Designing a helical minibinder against Bacillus mesophilus HPr

A phenylalanine near the start of a helix is the landmark of this site on the HPr family phosphocarrier protein from Bacillus mesophilus. The binder is a helical protein of 90 residues. All structures and binding changes described here are computed, and none was measured in a laboratory.

Target sequence: MKSGRINAKDMVTIVQTANNFKSSIVLHVENKIVDVKSFLGLTVSLLSKSSPYKLEVHGDDEEVAKKEMKEAFKEYGIEVEV

Starting binder: MSLFERLIEMLLGGNEEEDIEQLRIAMRALLKEYREMKRKGPKTPASREDARLQREFMKEFVKYLEEHREKYLEALEEEYEEMKRELKNS

Here is the predicted structure of the unmutated complex.
Amino acid sequence: MKSGRINAKDMVTIVQTANNFKSSIVLHVENKIVDVKSFLGLTVSLLSKSSPYKLEVHGDDEEVAKKEMKEAFKEYGIEVEV
Amino acid sequence: MSLFERLIEMLLGGNEEEDIEQLRIAMRALLKEYREMKRKGPKTPASREDARLQREFMKEFVKYLEEHREKYLEALEEEYEEMKRELKNS
């Protein structure tokens, strides 16, 4: 388990995990919607420190994607609502 | 403090070798994402906003490496030159 500080490699891993799914995967941060499949988008979201993070997933594989993404964020100490 | 400055604070703080690797990973990820956006083309206004932000971060990385030539640029010369090339081509 990571010590709770996310780094660039961790962010790439989350982005790669998100890109395994056909579903759209976005994070609601403040009043913006940010694509989790985008390294820059994910980075900007996490730097904003806006809690809570809400994950929105839509697509044919959304149930698996929701589960996998919630676990992926949790591994780095990030709680997301689905 | 700018978003780029916040990113630098997040990436750096280890020893020099660790910091170089963090920069390399971030620069390569941004380059890959930018090139994919260019190849597929922007489809919506939101897609164009993402491309503009990607370009701004690439400009910031290039400037940052130029300000730290001895420490980072020599180790990251490949990524630096690739970012400069992409900025010149767009």

At the outset, the binder's second helix lies against that residue, target Phe39, and reaches Asn7, Ala8 and Lys9. Its first helix meets target Met11, Thr43 and Leu47, while its third covers Leu40. Each step makes one or two binder swaps in the parent, the best design so far.

Step 1. With A26S and E33Q, predicted association with the target is on par with the parent. Binder Ser26 rests on target Phe39 as alanine did. Gln33 gives up packing on that ring but keeps the hydrogen bonds to Ser38 and the backbone of Phe39 and Leu40, which suggests they need no negative charge. The parent stays.

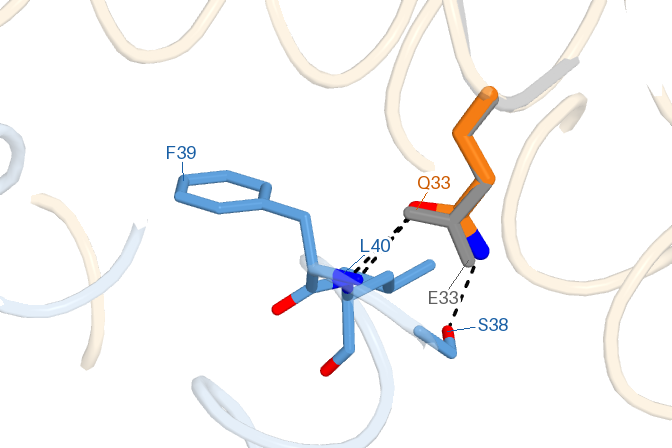
E33Q beside target Ser38, Phe39 and Leu40, with the old side chain gray, the new one orange and target residues blue. These views use one predicted model apiece and draw its polar contacts as dashes; the text goes by what most predictions agree on, which may be fewer bonds.

Step 2. A26E is predicted to make the design bind far worse. Binder Ala26 sits against target Phe39, and with glutamate there no reliable bound arrangement emerges. A longer, charged side chain is probably hard to bury against this nonpolar surface. Alanine is retained.

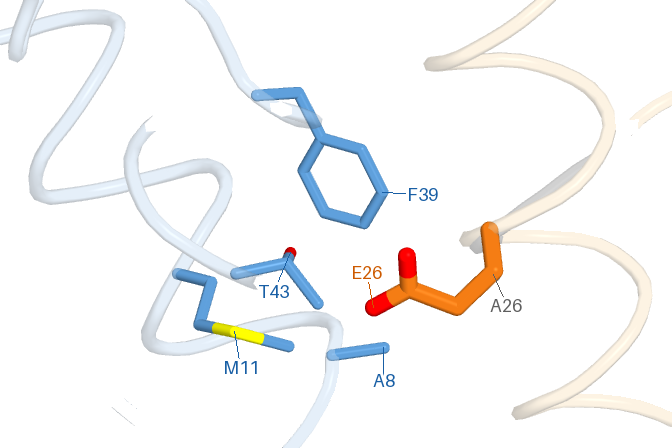
A26E laid onto the parent's pose, with target Ala8, Met11, Phe39 and Thr43.

Step 3. The Q22N and E33D variant is expected to bind worse. On the binder's second helix, Asp33 keeps glutamate's contacts, while Asn22 touches target Ala8 but loses glutamine's hydrogen bond to its backbone and the packing on Asn7. The shorter reach at 22 is the likelier cost, though the pair is not separated. Neither swap is kept.

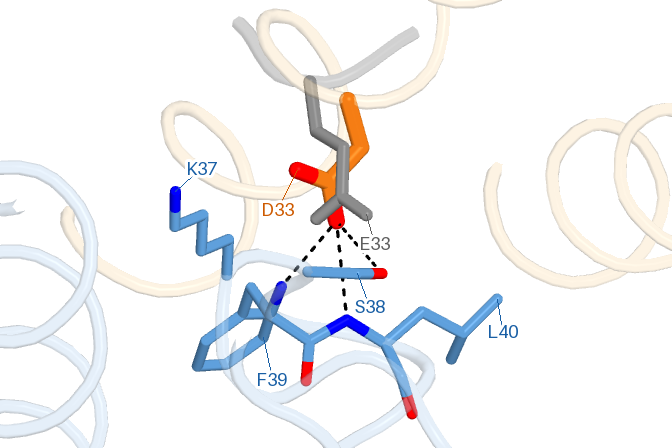
E33D with target Lys37, Ser38, Phe39 and Leu40.

Step 4. For the binder carrying L12T and L30I, modelled association is favored over the parent. Leucine barely reaches the target at either position. Now Thr12, in a binder loop, makes a backbone hydrogen bond with target Arg5, and Ile30 packs on Phe39 and Leu40, perhaps because branching near the backbone puts its bulk closer to them. Either could outweigh binder Glu33's lost bonds to Ser38 and Leu40. Both swaps carry forward.

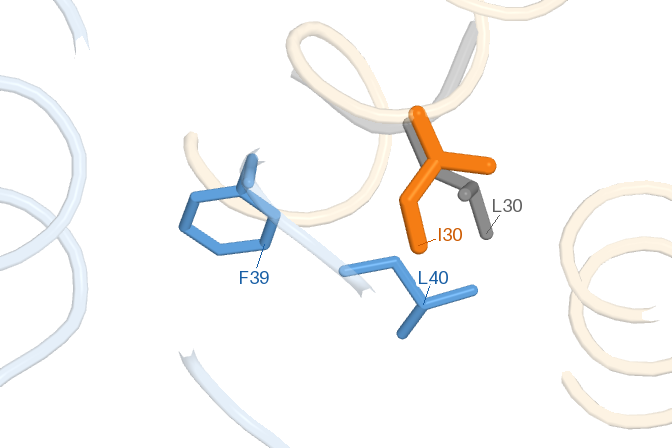
L30I with target Phe39 and Leu40.

Step 5. L53W weakens predicted binding. Tryptophan on the binder's third helix lies on target Leu40, as leucine did, but binder Phe57 loses Val44 and Met10 loses Ala8 and Thr43. The bulky ring may disturb how the helices sit, at a cost that new contacts elsewhere do not repay. Leu53 stays.

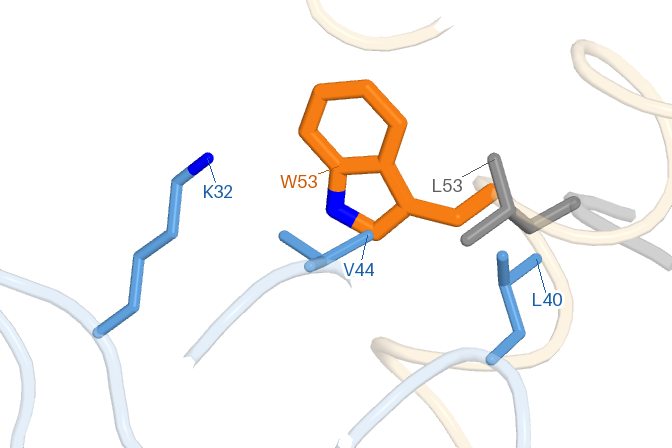
L53W with target Lys32, Leu40 and Val44.

Step 6. The P42V variant probably binds better, according to the prediction. Neither residue at this binder loop position touches the target consistently, so direct contacts do not explain the gain. Elsewhere, binder Leu7 packs on target Thr43 and Leu47, and Glu9 forms a salt bridge with Arg5. Releasing proline's backbone constraint may let the helices settle differently. This becomes the parent.

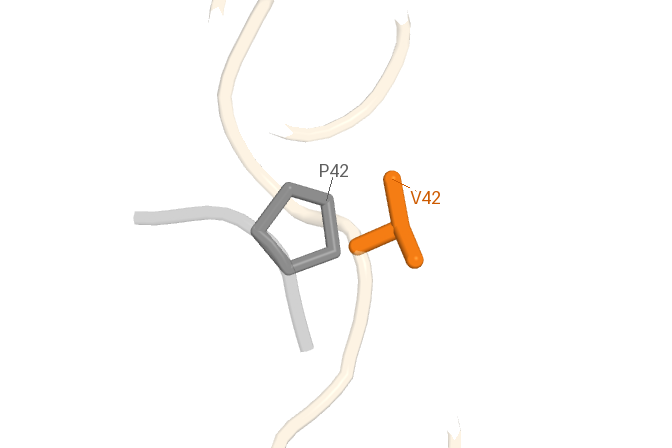
P42V, with no target residue near enough to be drawn.

Step 7. With A26L and Q54K, computed association is disfavored relative to the parent. Binder Leu26 still meets target Phe39, and Lys54 stays on Leu40 while adding a hydrogen bond to Ser38. However, first-helix contacts rearrange, and binder Arg6 and Glu9 lose their polar links to Leu47 and Arg5. Crowding at 26 is a plausible but untested cause. Both swaps are dropped.

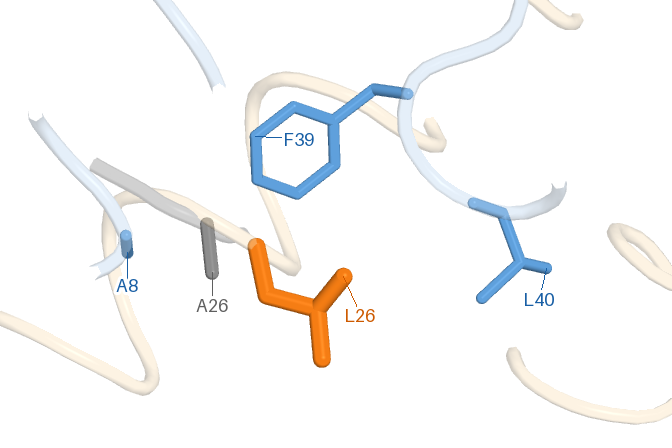
A26L with target Ala8, Phe39 and Leu40.

Step 8. G13E and I25K make the design bind far worse in the model. Binder Gly13's backbone hydrogen bond to target Arg5 disappears, and Lys25 only grazes Val12 where isoleucine packed on Ala8 and Lys9. The loop may need glycine's flexibility, or a positive charge may sit poorly near Lys9. The parent is unchanged.

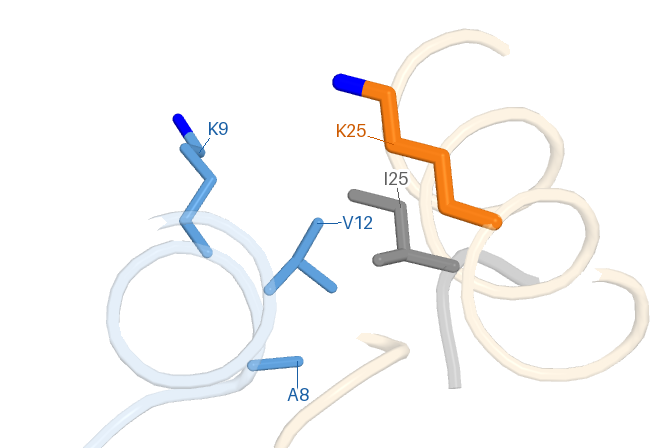
I25K with target Ala8, Lys9 and Val12.

Step 9. The E9K and E18Q variant is predicted to bind worse. Reversing the charge on the binder's first helix removes the salt bridge to target Arg5, and Gln18 loses glutamate's marginal contact with Asn7. Lysine near arginine seems the more likely problem, since both are positive. Both glutamates stay.

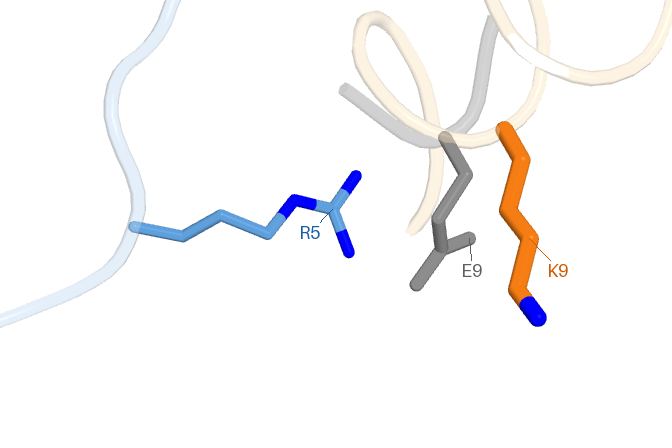
E9K with target Arg5.

Step 10. For the binder carrying L53A and F57E, predicted association is strongly disfavored. In the parent, both third-helix residues cover target Leu40, and Phe57 also reaches Val44. Ala53 makes no lasting contact, Glu57 merely brushes Leu40, and the binder shifts on the target. Stripping this hydrophobic cover probably removes an anchor. The pair is discarded.

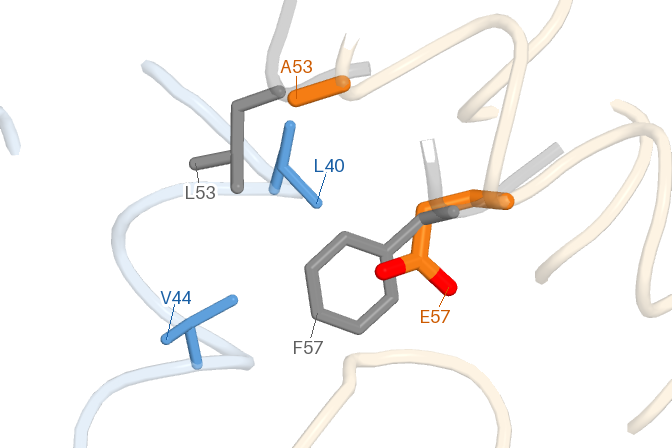
F57E and L53A with target Leu40 and Val44.

Step 11. A26Y and F57L greatly weaken modelled binding. Binder Tyr26 packs on target Met11, Phe39 and Thr43 and hydrogen-bonds to Thr43, but Leu57 loses Val44 and scarcely meets Leu40. Binder Leu7 also comes away from Thr43 and Leu47. Tyrosine may gain its contacts by displacing its neighbors, or leucine may be too small at 57. Neither carries forward.

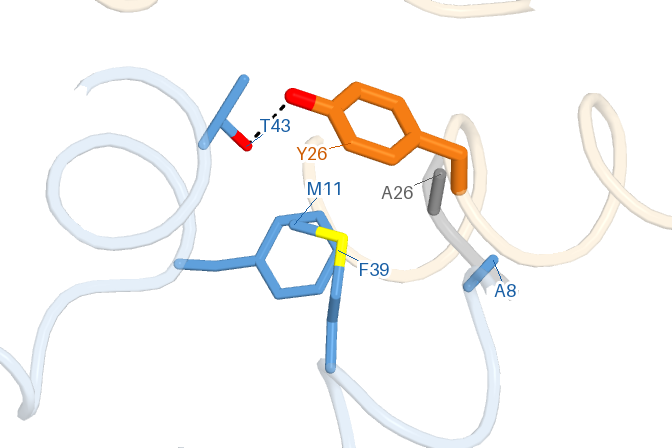
A26Y with target Ala8, Met11, Phe39 and Thr43.

Step 12. The T12S and L53M variant is expected to bind less well. Binder Ser12 loses threonine's faint contact with target Asn7, while Met53 still packs on Leu40. These small local changes explain little, though the first helix also loses Leu7's packing on Thr43 and Glu9's bridge to Arg5. The parent stands.

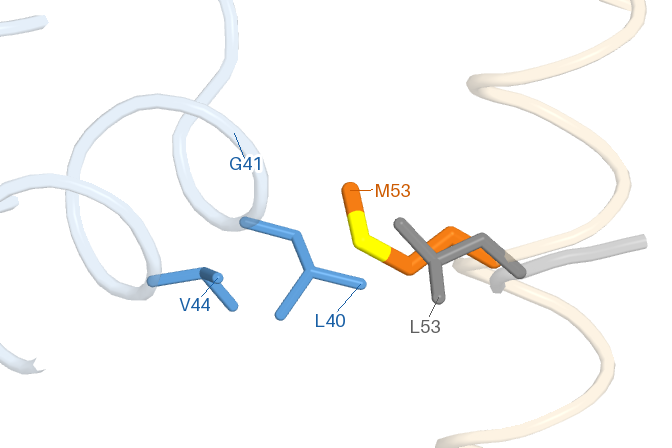
L53M with target Leu40, Gly41 and Val44.

Step 13. With R6L and E18V, computed association falls far below the parent's. Binder Arg6 hydrogen-bonds to the backbone of target Leu47, which leucine's side chain cannot do, and Val18 loses a light touch on Asn7. Binder Leu7, Glu9 and Met10 also shed contacts, so arginine may help position the first helix. Both swaps are dropped.

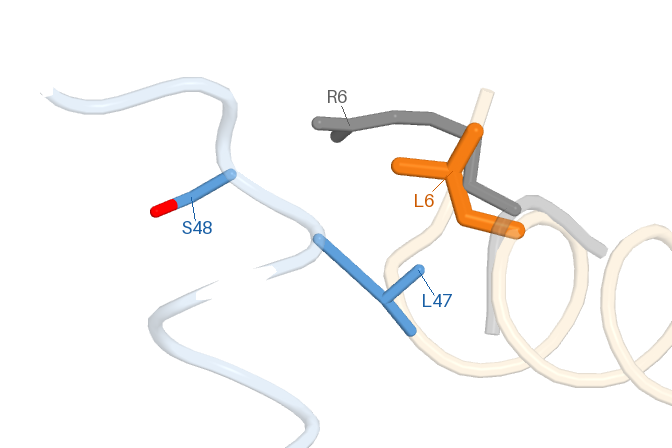
R6L with target Leu47 and Ser48.

Step 14. M10W and E33D are predicted to make the design bind better. Binder Trp10 keeps methionine's packing on target Met11, Thr43 and Leu47, gives up Leu46, and extends over Ile6, Asn7 and Ala8, hydrogen-bonding to the Ile6 backbone. Asp33 retains the bond to Phe39's backbone but packs less. The broad indole ring with its NH donor is the likelier contributor, although it is never tried alone. Despite losing Leu7's packing and Glu9's salt bridge, this design becomes the parent.

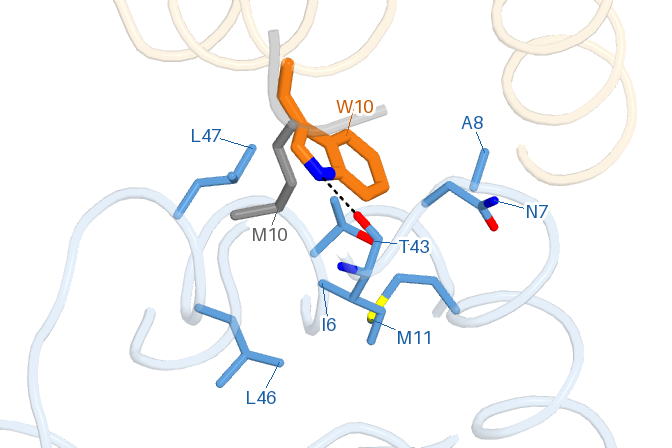
M10W with target Ile6, Asn7, Ala8, Met11, Thr43, Leu46 and Leu47.

Step 15. The I25T variant probably binds about equally, by prediction. Binder Thr25 packs on target Ala8 and Lys9 just as isoleucine does. Both branch next to the backbone, so that shape may be enough here, even with a polar hydroxyl. Ile25 stays.

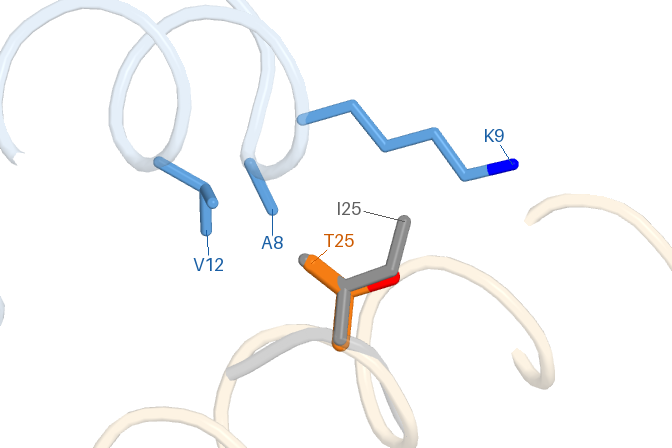
I25T with target Ala8, Lys9 and Val12.

Step 16. For the binder carrying L11D and L53A, modelled association is heavily disfavored. Binder Asp11 loses leucine's slight contact with target Ala8, and Ala53 hardly reaches Leu40. Neighboring Trp10 loses its Ile6 hydrogen bond and its packing on Thr43. A charge at 11 may unsettle the tryptophan, while alanine again thins the cover over Leu40. Both leucines remain.

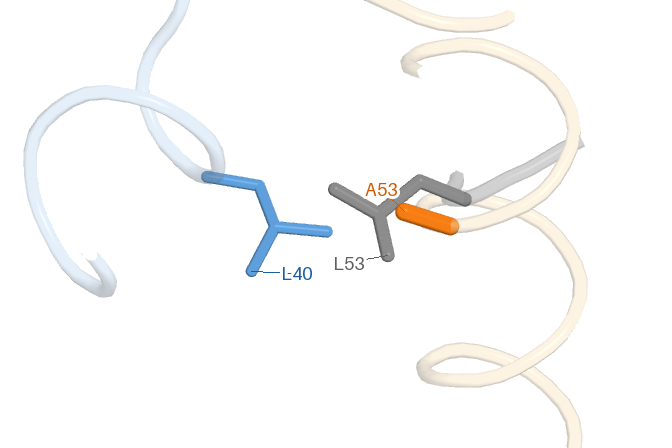
L53A with target Leu40.

Step 17. L7V and Q22V make predicted binding far worse. Binder position 7 only skims the target around Thr43 and Leu47, before and after. Val22 loses glutamine's packing on Asn7 and just brushes Ala8, and binder Phe57 loses Val44. The contacts hardly account for so large a drop; valine's poor fit in helices may contribute. The parent is retained.

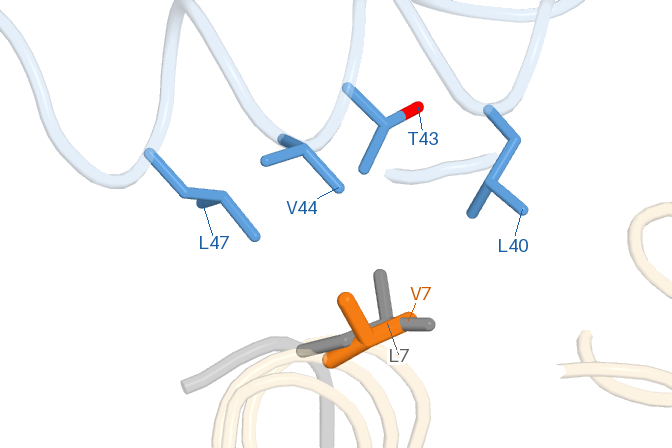
L7V with target Leu40, Thr43, Val44 and Leu47.

The best design overall comes from step 14. It carries M10W, L12T, L30I, E33D and P42V, and is predicted to bind far better than the start.

Final binder: MSLFERLIEWLTGGNEEEDIEQLRIAMRAILKDYREMKRKGVKTPASREDARLQREFMKEFVKYLEEHREKYLEALEEEYEEMKRELKNS

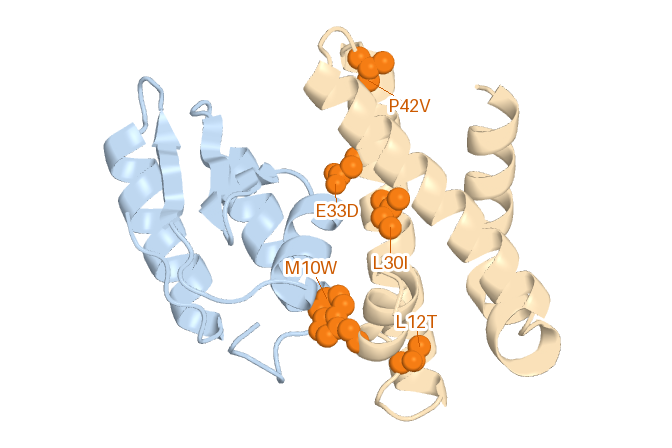
The final complex, with the target pale blue, the binder pale orange and side chains that differ from the start as orange spheres.

The predictions favor a binder that closely covers the target's nonpolar surface. Tryptophan at binder position 10 spans target Ile6 to Met11 and reaches Thr43 and Leu47. Target Phe39 suits small residues at 26 and 29, isoleucine at 30, and a hydrogen bond to its backbone from 33, where aspartate serves. Target Leu40 is covered by Leu53, Gln54 and Phe57, with Phe57 extending to Val44. Near target Asn7, Ala8 and Lys9, the predictions favor glutamine at 22 and accept isoleucine or threonine at 25. Val42 helps without touching the target.

The clearest things to avoid, each predicted from a single swap, are glutamate at binder position 26 and tryptophan at 53. Paired swaps also argue, less certainly, against bulk at 26, shrinking 53 or 57, adding charge at 11, 13, 25 or 57, placing lysine near target Arg5, and replacing Arg6, Leu7 or Gln22. The salt bridge to Arg5 appears dispensable with Trp10 and Asp33 present, and a new hydrogen bond is no guarantee of better predicted binding when neighboring contacts are lost.